# Editing a minibinder against a YjbF family lipoprotein

The target is a YjbF family lipoprotein from Pseudomonadaceae. Its site spans several strands, together with neighbouring loops and helical segments.

Target sequence: MRTLRSCALLAAAVTVSGCNSMTSNAIDSFRLAWQGKVNEIPDGQVLAVSGDSLLIRAGAAEALFTAPAGSTGCIAWWGIAEQVETCYGRISQIVGLETDVAQPLTVDDPFKTGLLRVTEGQQVTRLVDFPLSYQTGITQIATYSIGPQESLTLFGQTAQYQRIDERIWMPELDYSALNQYWVDPNTGLVRRSLQHPSPDFPVFEVISTHKTSKDAQE

The starting binder, a helical design of 64 residues: DLADIFEFIQELYERFKDDPDAQRVIRLQIKELLREGISNEEIIAKLKEIVDNNKLPELLKEEQ

In silico complex, binder last:
Amino acid sequence: MRTLRSCALLAAAVTVSGCNSMTSNAIDSFRLAWQGKVNEIPDGQVLAVSGDSLLIRAGAAEALFTAPAGSTGCIAWWGIAEQVETCYGRISQIVGLETDVAQPLTVDDPFKTGLLRVTEGQQVTRLVDFPLSYQTGITQIATYSIGPQESLTLFGQTAQYQRIDERIWMPELDYSALNQYWVDPNTGLVRRSLQHPSPDFPVFEVISTHKTSKDAQE
Amino acid sequence: DLADIFEFIQELYERFKDDPDAQRVIRLQIKELLREGISNEEIIAKLKEIVDNNKLPELLKEEQ
């Protein structure tokens, strides 16, 4: 038995973490807030929610968030019991979980100027905060690389997306991760991403709907 | 269904968009109701009772 401590709630923090009270509390917050499906929320239910939606998968948990239609820039996404903020598709804040995150964009951030305009090896330094862990001003060094164009099928529609990779490194925490963003080459919007908002979270798969982003063409 | 609870959530956060303390109390109430395992319809009904009967100020005091 791999999860002797609180094992029923262990996210099997696939990074070799064992069950412990801190990991269990974070997983309980995800499960409690994300009382949706263990696998997937049906596409029809996602599309039926008014406004724009953000679907987040983390481990076995899946949650839906909404925002007013036509939201741009930094968007506050409301879940049933928590809130996530994204700025140009990058998670910038998580509120309502026992472990929060604040990681605002910096001046001249690649997300502000456009991920499609990054150059290979471009680098930015940010300060990020994990206030409930009393860790503030943590250095994040992000290095970008241009990936291939890839075909994705999202909500029954197949299109080509430009993948942009972001390698993050936080030296103070001895932590490194790879974030990946699938960017619509026609709009510059991030439609899918894999993000690591905190060392204490599993990877987040983030998928957005932009149901009104093409209103002028319909 | 899912659309109904999110429509209600959108209305709550629009109503309290400038009141982060109320938002936090609402989230805590929703978390407690989710732990009870009741339906989304019942969650909506109980939150409407709290909001429409102006019970949020009392719940804010309990959090302090």
């Amino acid at each position: 038995m791999r999860t002797l401590r609180s094992c029923a709630l262990l996210a099997a923090a696939v990074t070799v973490s064992g069950c412990n009270s801190m990991t269990s509390n974070a997983i309980d917050s995800f499960r409690l807030a994300w009382q949706g499906k263990v696998n997937e929320i049906p596409d029809g239910q996602v599309l039926a929610v008014s406004g724009d939606s953000l679907l987040i998968r983390a481990g076995a948990a899946e949650a839906l968030f909404t925002a007013p239609a036509g939201s741009t820039g930094c968007i506050a996404w409301w879940g049933i019991a928590e809130q996530v903020e994204t700025c140009y598709g990058r998670i910038s804040q998580i509120v309502g979980l026992e472990t929060d995150v604040a990681q605002p964009l910096t001046v001249d951030d690649p997300f502000k100027t456009g991920l499609l305009r990054v150059t290979e090896g471009q680098q930015v330094t940010r300060l990020v905060d994990f206030p409930l862990s009393y860790q503030t001003g943590i250095t994040q060094i992000a290095t970008y690389s241009i990936g291939p164009q890839e075909s994705l099928t999202l909500f029954g529609q197949t299109a080509q997306y430009q993948r942009i990779d972001e390698r993050i490194w936080m030296p103070e925490l001895d932590y490194s991760a790879l974030n990946q963003y699938w960017v619509d080459p026609n709009t510059g919007l991030v439609r899918r991403s894999l993000q690591h908002p905190s060392p204490d979270f599993p990877v987040f798969e983030v998928i957005s709907t932009h149901k009104t982003s093409k209103d002028a063409q319909e | 269904d899912l659309a109904d609870i999110f429509e209600f959530i959108q209305e709550l956060y629009e109503r309290f968009k400038d009141d982060p303390d109320a938002q936090r109390v609402i989230r805590l109430q929703i978390k407690e109701l989710l732990r009870e395992g009741i339906s989304n319809e019942e969650i909506i009904a109980k939150l409407k009772e709290i909001v429409d009967n102006n019970k949020l100020p009392e719940l804010l005091k309990e959090e302090q």

Every structure and outcome here comes from computation, and none from measurement. Each mutant is made from the best design so far, called the parent, and is compared with it.

## 1. Mutant R27V

Binder Arg27, in helix 2, rests against target Ala81. It would seem that R27V leaves predicted affinity for the target lower, so the parent stays. The mutant cannot be placed reliably, and its contacts are unknown. Valine may be too short to reach the target, and it also suits a helix less well than arginine.

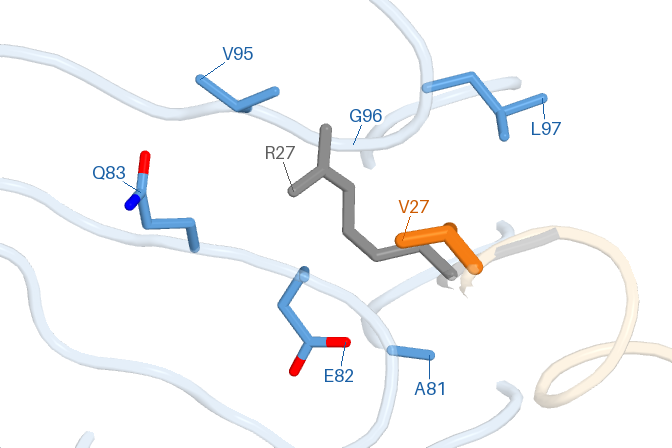
R27V near target Ala81, Glu82 and Gln83, with the old side chain in gray, the new one in orange and target residues in blue. In every panel, a dashed line is a polar contact in that particular model; the discussion ignores those that don't recur across predictions.

## 2. Mutant I5Y

In helix 1, binder Ile5 touches target Ile80. Here I5Y lowers predicted binding, and isoleucine is retained. No dependable pose emerges, but a large ring with a polar tip plausibly fits poorly where aliphatic side chains meet.

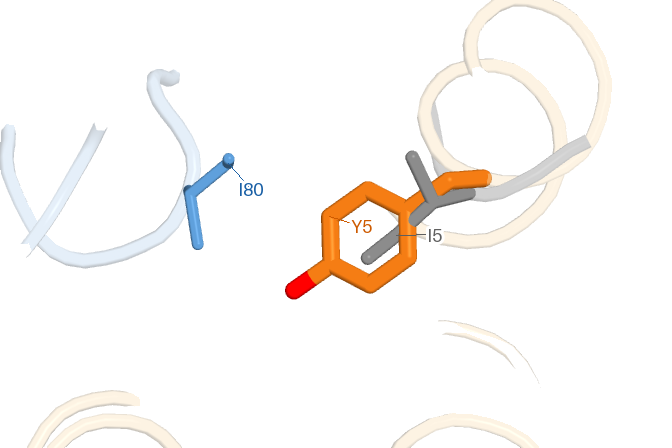
I5Y beside target Ile80.

## 3. Mutant F6D

Binder Phe6, in helix 1, lies among target Val49, Leu64, Phe65, Thr66, Gly79 and Ile80. Predicted affinity after F6D is greatly reduced, and the edit is dropped. The mutant's placement is uncertain. Aspartate probably gives up the ring's packing while bringing a charge to a largely nonpolar patch.

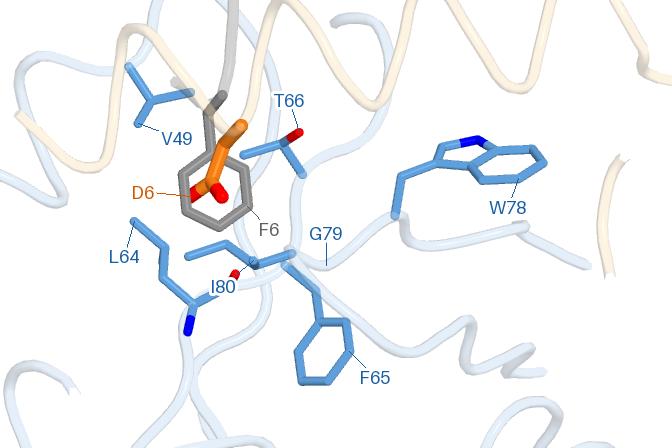
F6D among target Val49, Leu64, Phe65 and Thr66.

## 4. Mutant I30N

Binder Ile30, in helix 2, contacts Ile80 and Ala81 in a target loop. It would seem that I30N leaves modelled affinity higher, and this mutant becomes the parent.

Asn30 keeps those contacts and adds a hydrogen bond to the backbone of target Ile80. The binder shifts, bringing its Ile9 against target Trp78 and letting its Gln23 and Arg27 hydrogen-bond to target Gln83. Loops often leave backbone groups free, so an amide of roughly isoleucine's length may help by pairing with one.

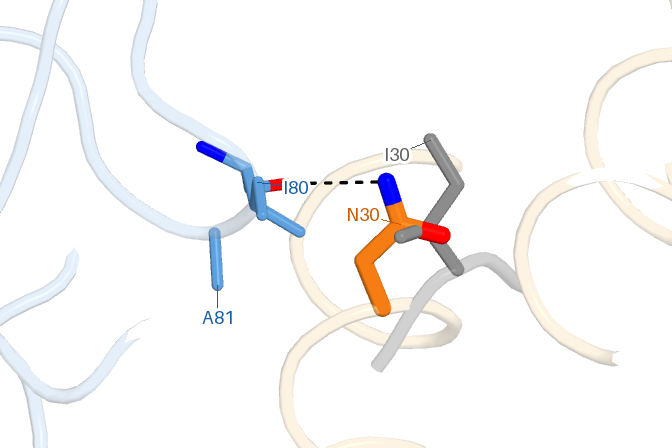
I30N beside target Ile80 and Ala81.

## 5. Mutant F6R

In the new parent, binder Phe6 still meets target Val49, Leu64, Phe65, Thr66 and Ile80. Here F6R sharply lowers predicted binding and is discarded. It yields no trustworthy pose. Since charges of either sign fare badly, the patch probably favors a hydrophobic occupant.

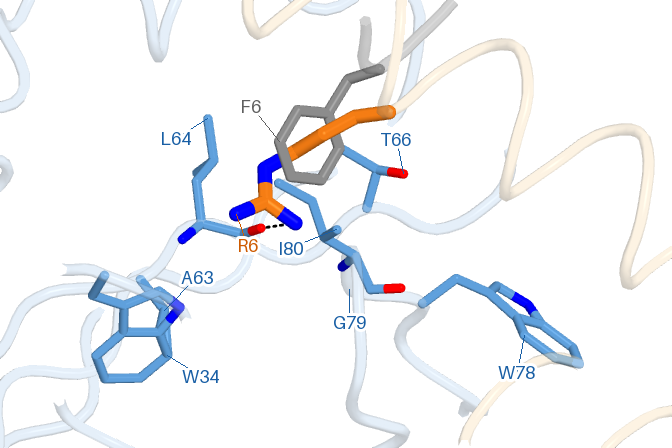
F6R with target Trp34, Leu64, Thr66 and Ile80.

## 6. Mutant K31R

Binder Lys31, in helix 2, touches target Ala81, forms a salt bridge with Glu82 and hydrogen-bonds to the backbone of Gly96. Computed affinity after K31R is improved, and the edit is carried forward.

The pose moves again, with Arg31 lying against target Ser29 and Leu97 and hydrogen-bonding to the serine. Binder Arg24 gains packing and a salt bridge with target Glu98, while binder Arg27 now bonds to the target's Gly96 backbone. The benefit may come from this whole rearrangement.

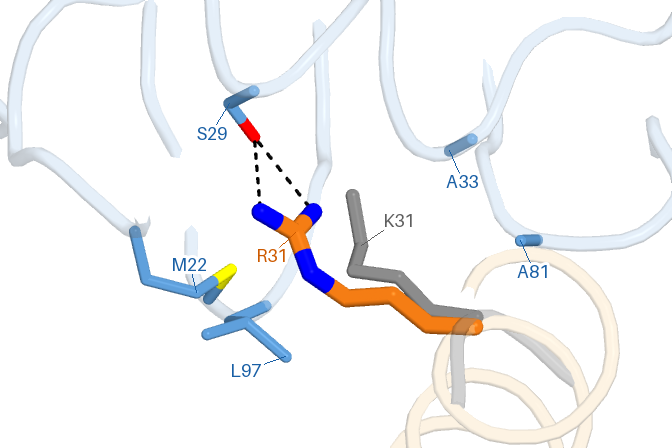
K31R near target Ser29, Ala81 and Leu97, with the old binder laid onto the new pose.

## 7. Mutant Q23Y

Binder Gln23, in helix 2, leans on target Trp78 and hydrogen-bonds to target Gln83. It would seem that Q23Y leaves predicted affinity far lower, so glutamine stays.

Tyr23 still meets target Trp78, but bonds to the Gly79 backbone in place of Gln83. Binder helix 1 also loses contacts with target Ala48, Val49 and Ser50, suggesting that making room for the ring disturbs the interface further away.

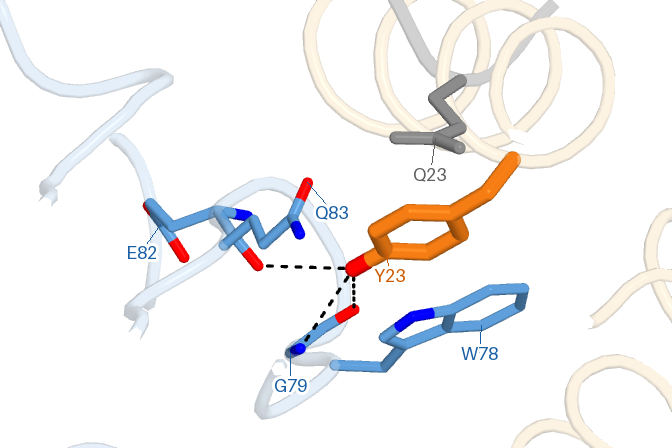
Q23Y among target Trp78, Gly79, Glu82 and Gln83.

## 8. Mutant R27D

Binder Arg27 now runs along target Ala81, Glu82 and Gln83, hydrogen-bonding to Gln83 and to the target backbone at Gly96 and Leu97. Here R27D greatly lowers expected binding and is not kept. The mutant has no reliable placement. Aspartate lacks arginine's reach and hydrogen-bond donors, as valine does, and target Glu82 may repel it as well.

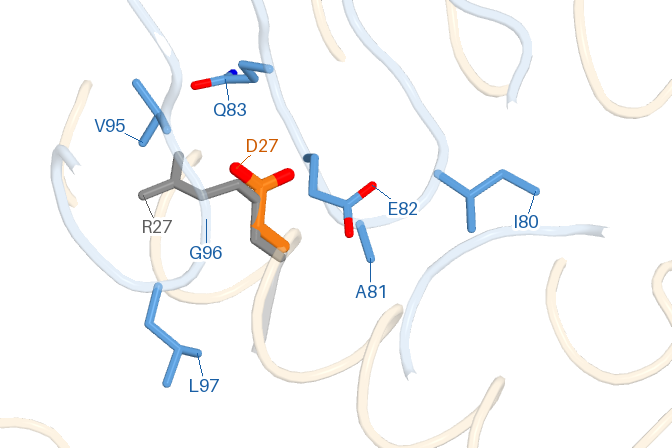
R27D laid onto the parent's pose, near target Glu82, Gln83, Gly96 and Leu97.

## 9. Mutant Q10L

Binder Gln10, in helix 1, hydrogen-bonds to target Ser50 and Thr66 and lies against the latter. Predicted affinity after Q10L is improved, making this the parent.

Leu10 covers target Thr66, Ala67 and Pro68, and binder Glu7 takes over the bonds to target Ser50. Binder Ile9 reaches target Ile80, though binder Arg31 loses its bond to target Ser29. The exchange likely pays because it adds nonpolar packing while the serine still has a partner.

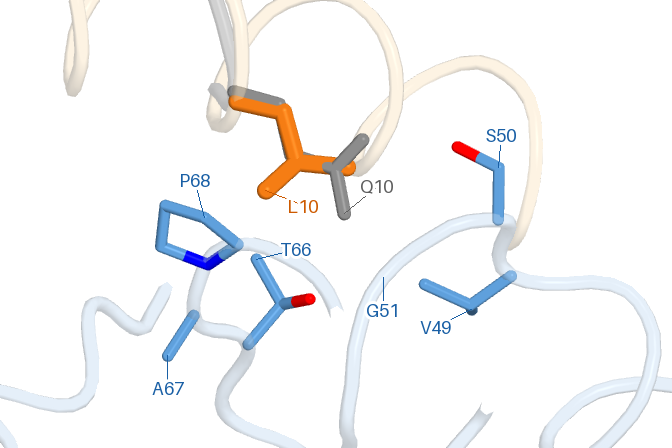
Q10L with target Ser50, Thr66, Ala67 and Pro68.

## 10. Mutant Y13Q

Binder Tyr13, in helix 1, contacts target Ala67, Pro68, Ala76 and Trp78, and hydrogen-bonds to the Ala76 backbone. Here Y13Q keeps modelled binding about steady, and the parent stands. Gln13 preserves the backbone bond and the Trp78 contact, which may matter more than the rest of the ring's packing.

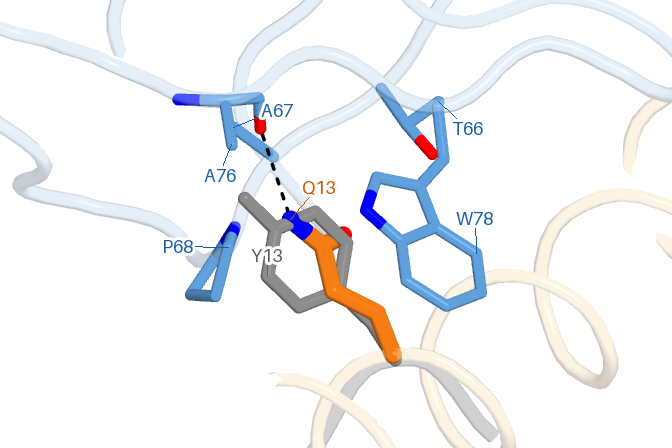
Y13Q near target Ala67, Pro68, Ala76 and Trp78.

## 11. Mutant F16W

Binder Phe16, in helix 1, only grazes target Trp78. It would seem that F16W leaves computed affinity lower, so it is set aside.

Trp16 engages the target no more closely. Binder Leu12 picks up target Trp78, but binder Arg27 loses its bond to the backbone of target Leu97. That loss may contribute, although the local contacts offer no explanation.

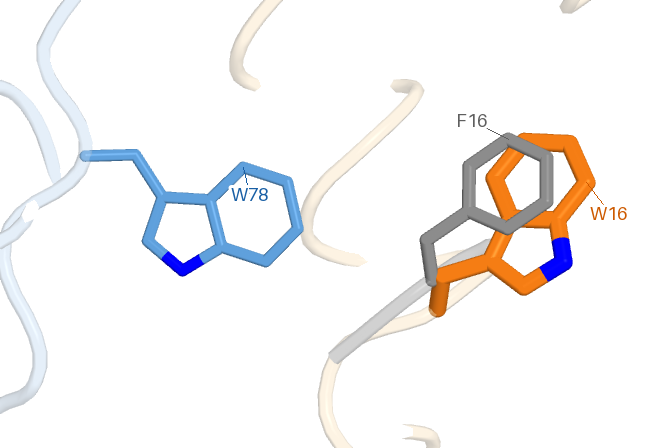
F16W beside target Trp78.

## 12. Mutant L10W, E14F, F16V

These edits all fall in binder helix 1, where Leu10 covers target Thr66, Ala67 and Pro68. Binder Glu14 and Phe16 just brush target Pro68 and Trp78, respectively. Predicted affinity after the combination is reduced, and none of it is kept.

Trp10 trades target Thr66 for Trp78, Phe14 skims that same tryptophan, and Val16 makes no lasting contact. Despite gains elsewhere, binder Glu7 loses its bond to the target's Ser50 backbone, and binder Tyr13 leaves target Ala67 and Pro68. Crowding by Trp10 is plausible, but no single edit can be blamed.

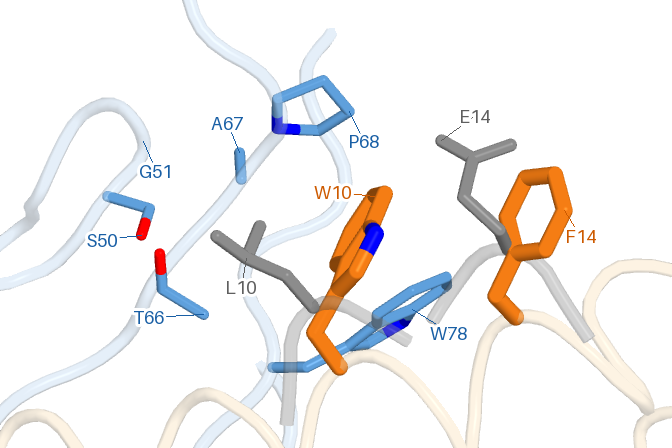
L10W and E14F near target Thr66, Ala67, Pro68 and Trp78.

## 13. Mutant A3V, E36Q, E49A

Binder Ala3, in helix 1, touches target Ala48. Binder Glu36 in helix 2 and Glu49 in helix 3 have no persistent target contact. It would seem that these edits leave predicted affinity higher, and all pass into the parent.

Val3 reaches target Gln45 as well as Ala48, while binder Gln36 and Ala49 remain unengaged. Binder Leu2 exchanges target Ile41 for Trp34 and Gln45, and binder Phe6 loses target Ile80. Fuller packing at the start of helix 1 could explain the gain, but so could the removal of negative charge.

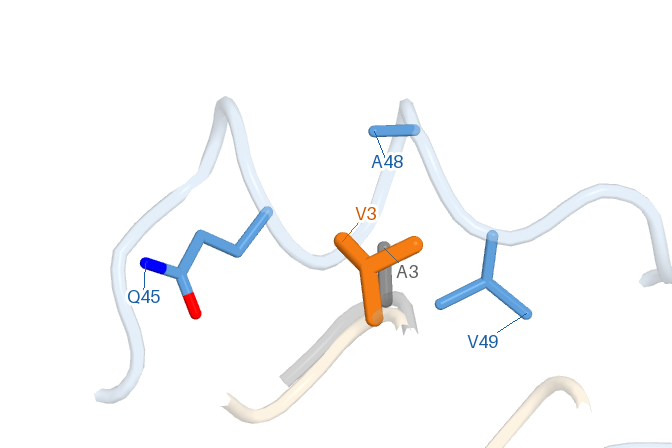
A3V with target Gln45, Ala48 and Val49.

## 14. Mutant F6M

Binder Phe6 now sits against target Val49, Leu64, Phe65 and Thr66. Here F6M lowers predicted binding, so phenylalanine remains. Met6 holds only Val49 and Leu64 of that patch. Hydrophobicity alone appears insufficient, as a flexible chain covers less of this surface than a flat ring.

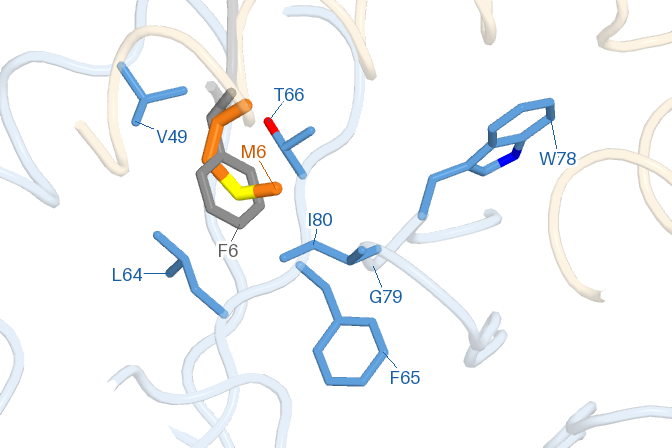
F6M among target Val49, Leu64, Phe65 and Thr66.

## 15. Mutant I38L

Ile38 lies in a binder loop, without a regular partner on the target. Modelled affinity after I38L is essentially unchanged, and the parent is kept. Leu38 is likewise unengaged, and contacts elsewhere reshuffle, mostly around target Ile80. This fits a conservative swap away from the interface.

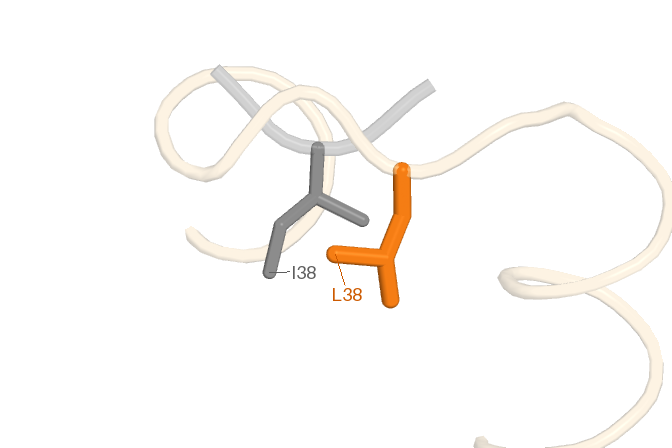
I38L, with no target residue close enough to be drawn.

## 16. Mutant E14I

Binder Glu14, in helix 1, makes no sustained target contact in this parent. It would seem that E14I leaves expected affinity lower, and the edit is dropped.

Ile14 does not engage the target either, and packing elsewhere slips, including that of binder Glu7 and Leu10 against target Ser50 and Gly51. The cause is unclear, though an exposed position may suit a polar residue better.

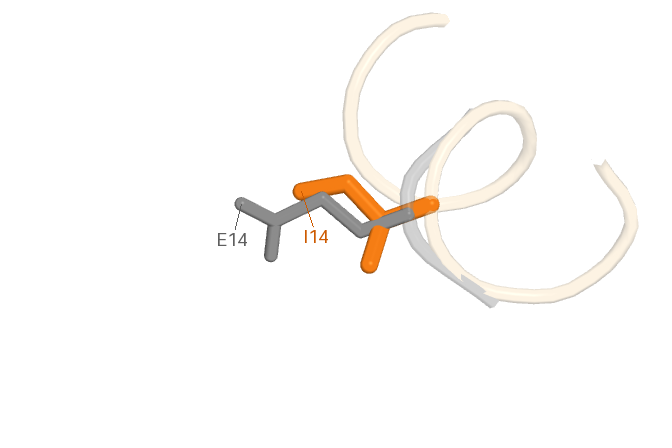
E14I, with no target residue near enough to show.

## 17. Mutant Y13T

Binder Tyr13 still spans target Ala67, Pro68, Ala76 and Trp78 and bonds to the Ala76 backbone. Here Y13T lowers computed binding, so tyrosine stays.

Thr13 retains only the Trp78 contact, and binder Leu2 also changes partners. Because glutamine keeps the backbone bond and is tolerated, threonine's shorter reach is a likely cause.

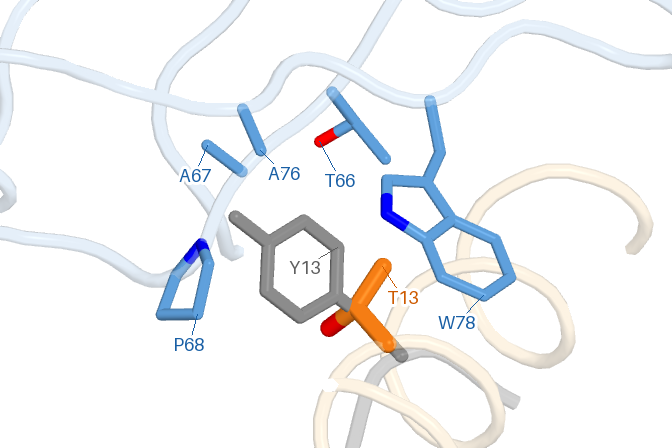
Y13T near target Ala67, Pro68, Ala76 and Trp78.

## 18. Mutant F6M, E7D, Y13Q

In binder helix 1, Phe6 covers the patch around target Leu64, Glu7 touches and hydrogen-bonds to target Ser50, and Tyr13 spans target Ala67, Pro68, Ala76 and Trp78. Predicted affinity after these edits is reduced, leaving the parent in place.

This time Met6 keeps the ring's partners. Asp7 preserves the bonds to Ser50 but not the packing, and Gln13 holds Trp78 and the Ala76 backbone. F6M is a suspect because it is unfavorable alone, but the effect of E7D cannot be separated out.

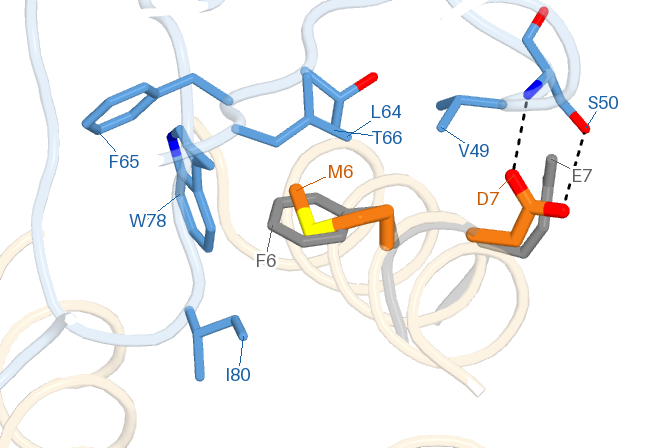
F6M and E7D with target Val49, Ser50, Leu64 and Thr66.

## The final design

The best design is mutant 13, which carries A3V, Q10L, I30N, K31R, E36Q and E49A. It is predicted to bind far better than the starting binder, and its interface is modelled with confidence.

Final sequence: DLVDIFEFILELYERFKDDPDAQRVIRLQNRELLRQGISNEEIIAKLKAIVDNNKLPELLKEEQ

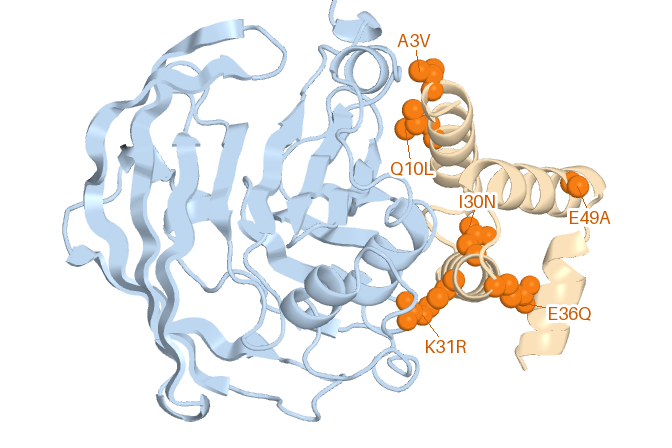
The final complex, with the target in pale blue, the binder in pale orange and side chains that differ from the start as orange spheres.

## What this target wants from a binder

On binder helix 1, the predictions favor a mostly hydrophobic face. Position 6 prefers phenylalanine, set against target Val49, Leu64, Phe65 and Thr66. Around it are the binder's aliphatic Leu2, Val3, Ile5, Ile9 and Leu10, while its Glu7 supplies hydrogen bonds to target Ser50. Position 13 accepts tyrosine or glutamine, both long enough to bond to the target's Ala76 backbone.

On binder helix 2, they favor polar side chains with suitable reach. Gln23 pairs with target Gln83, Arg24 with target Glu98, Arg27 with the target backbone at Gly96 and Leu97, and Asn30 with the backbone of target Ile80. Arginine is preferred to lysine at position 31, where it ends up hydrogen-bonded to target Asn25 and Ser29 and in a salt bridge with target Asp28.

The predictions argue against charge or methionine at binder position 6, short side chains at 13 and 27, tyrosine at 5 or 23, and tryptophan at 16. Even a position with little target contact deserves care, since isoleucine at 14 also lowers predicted affinity.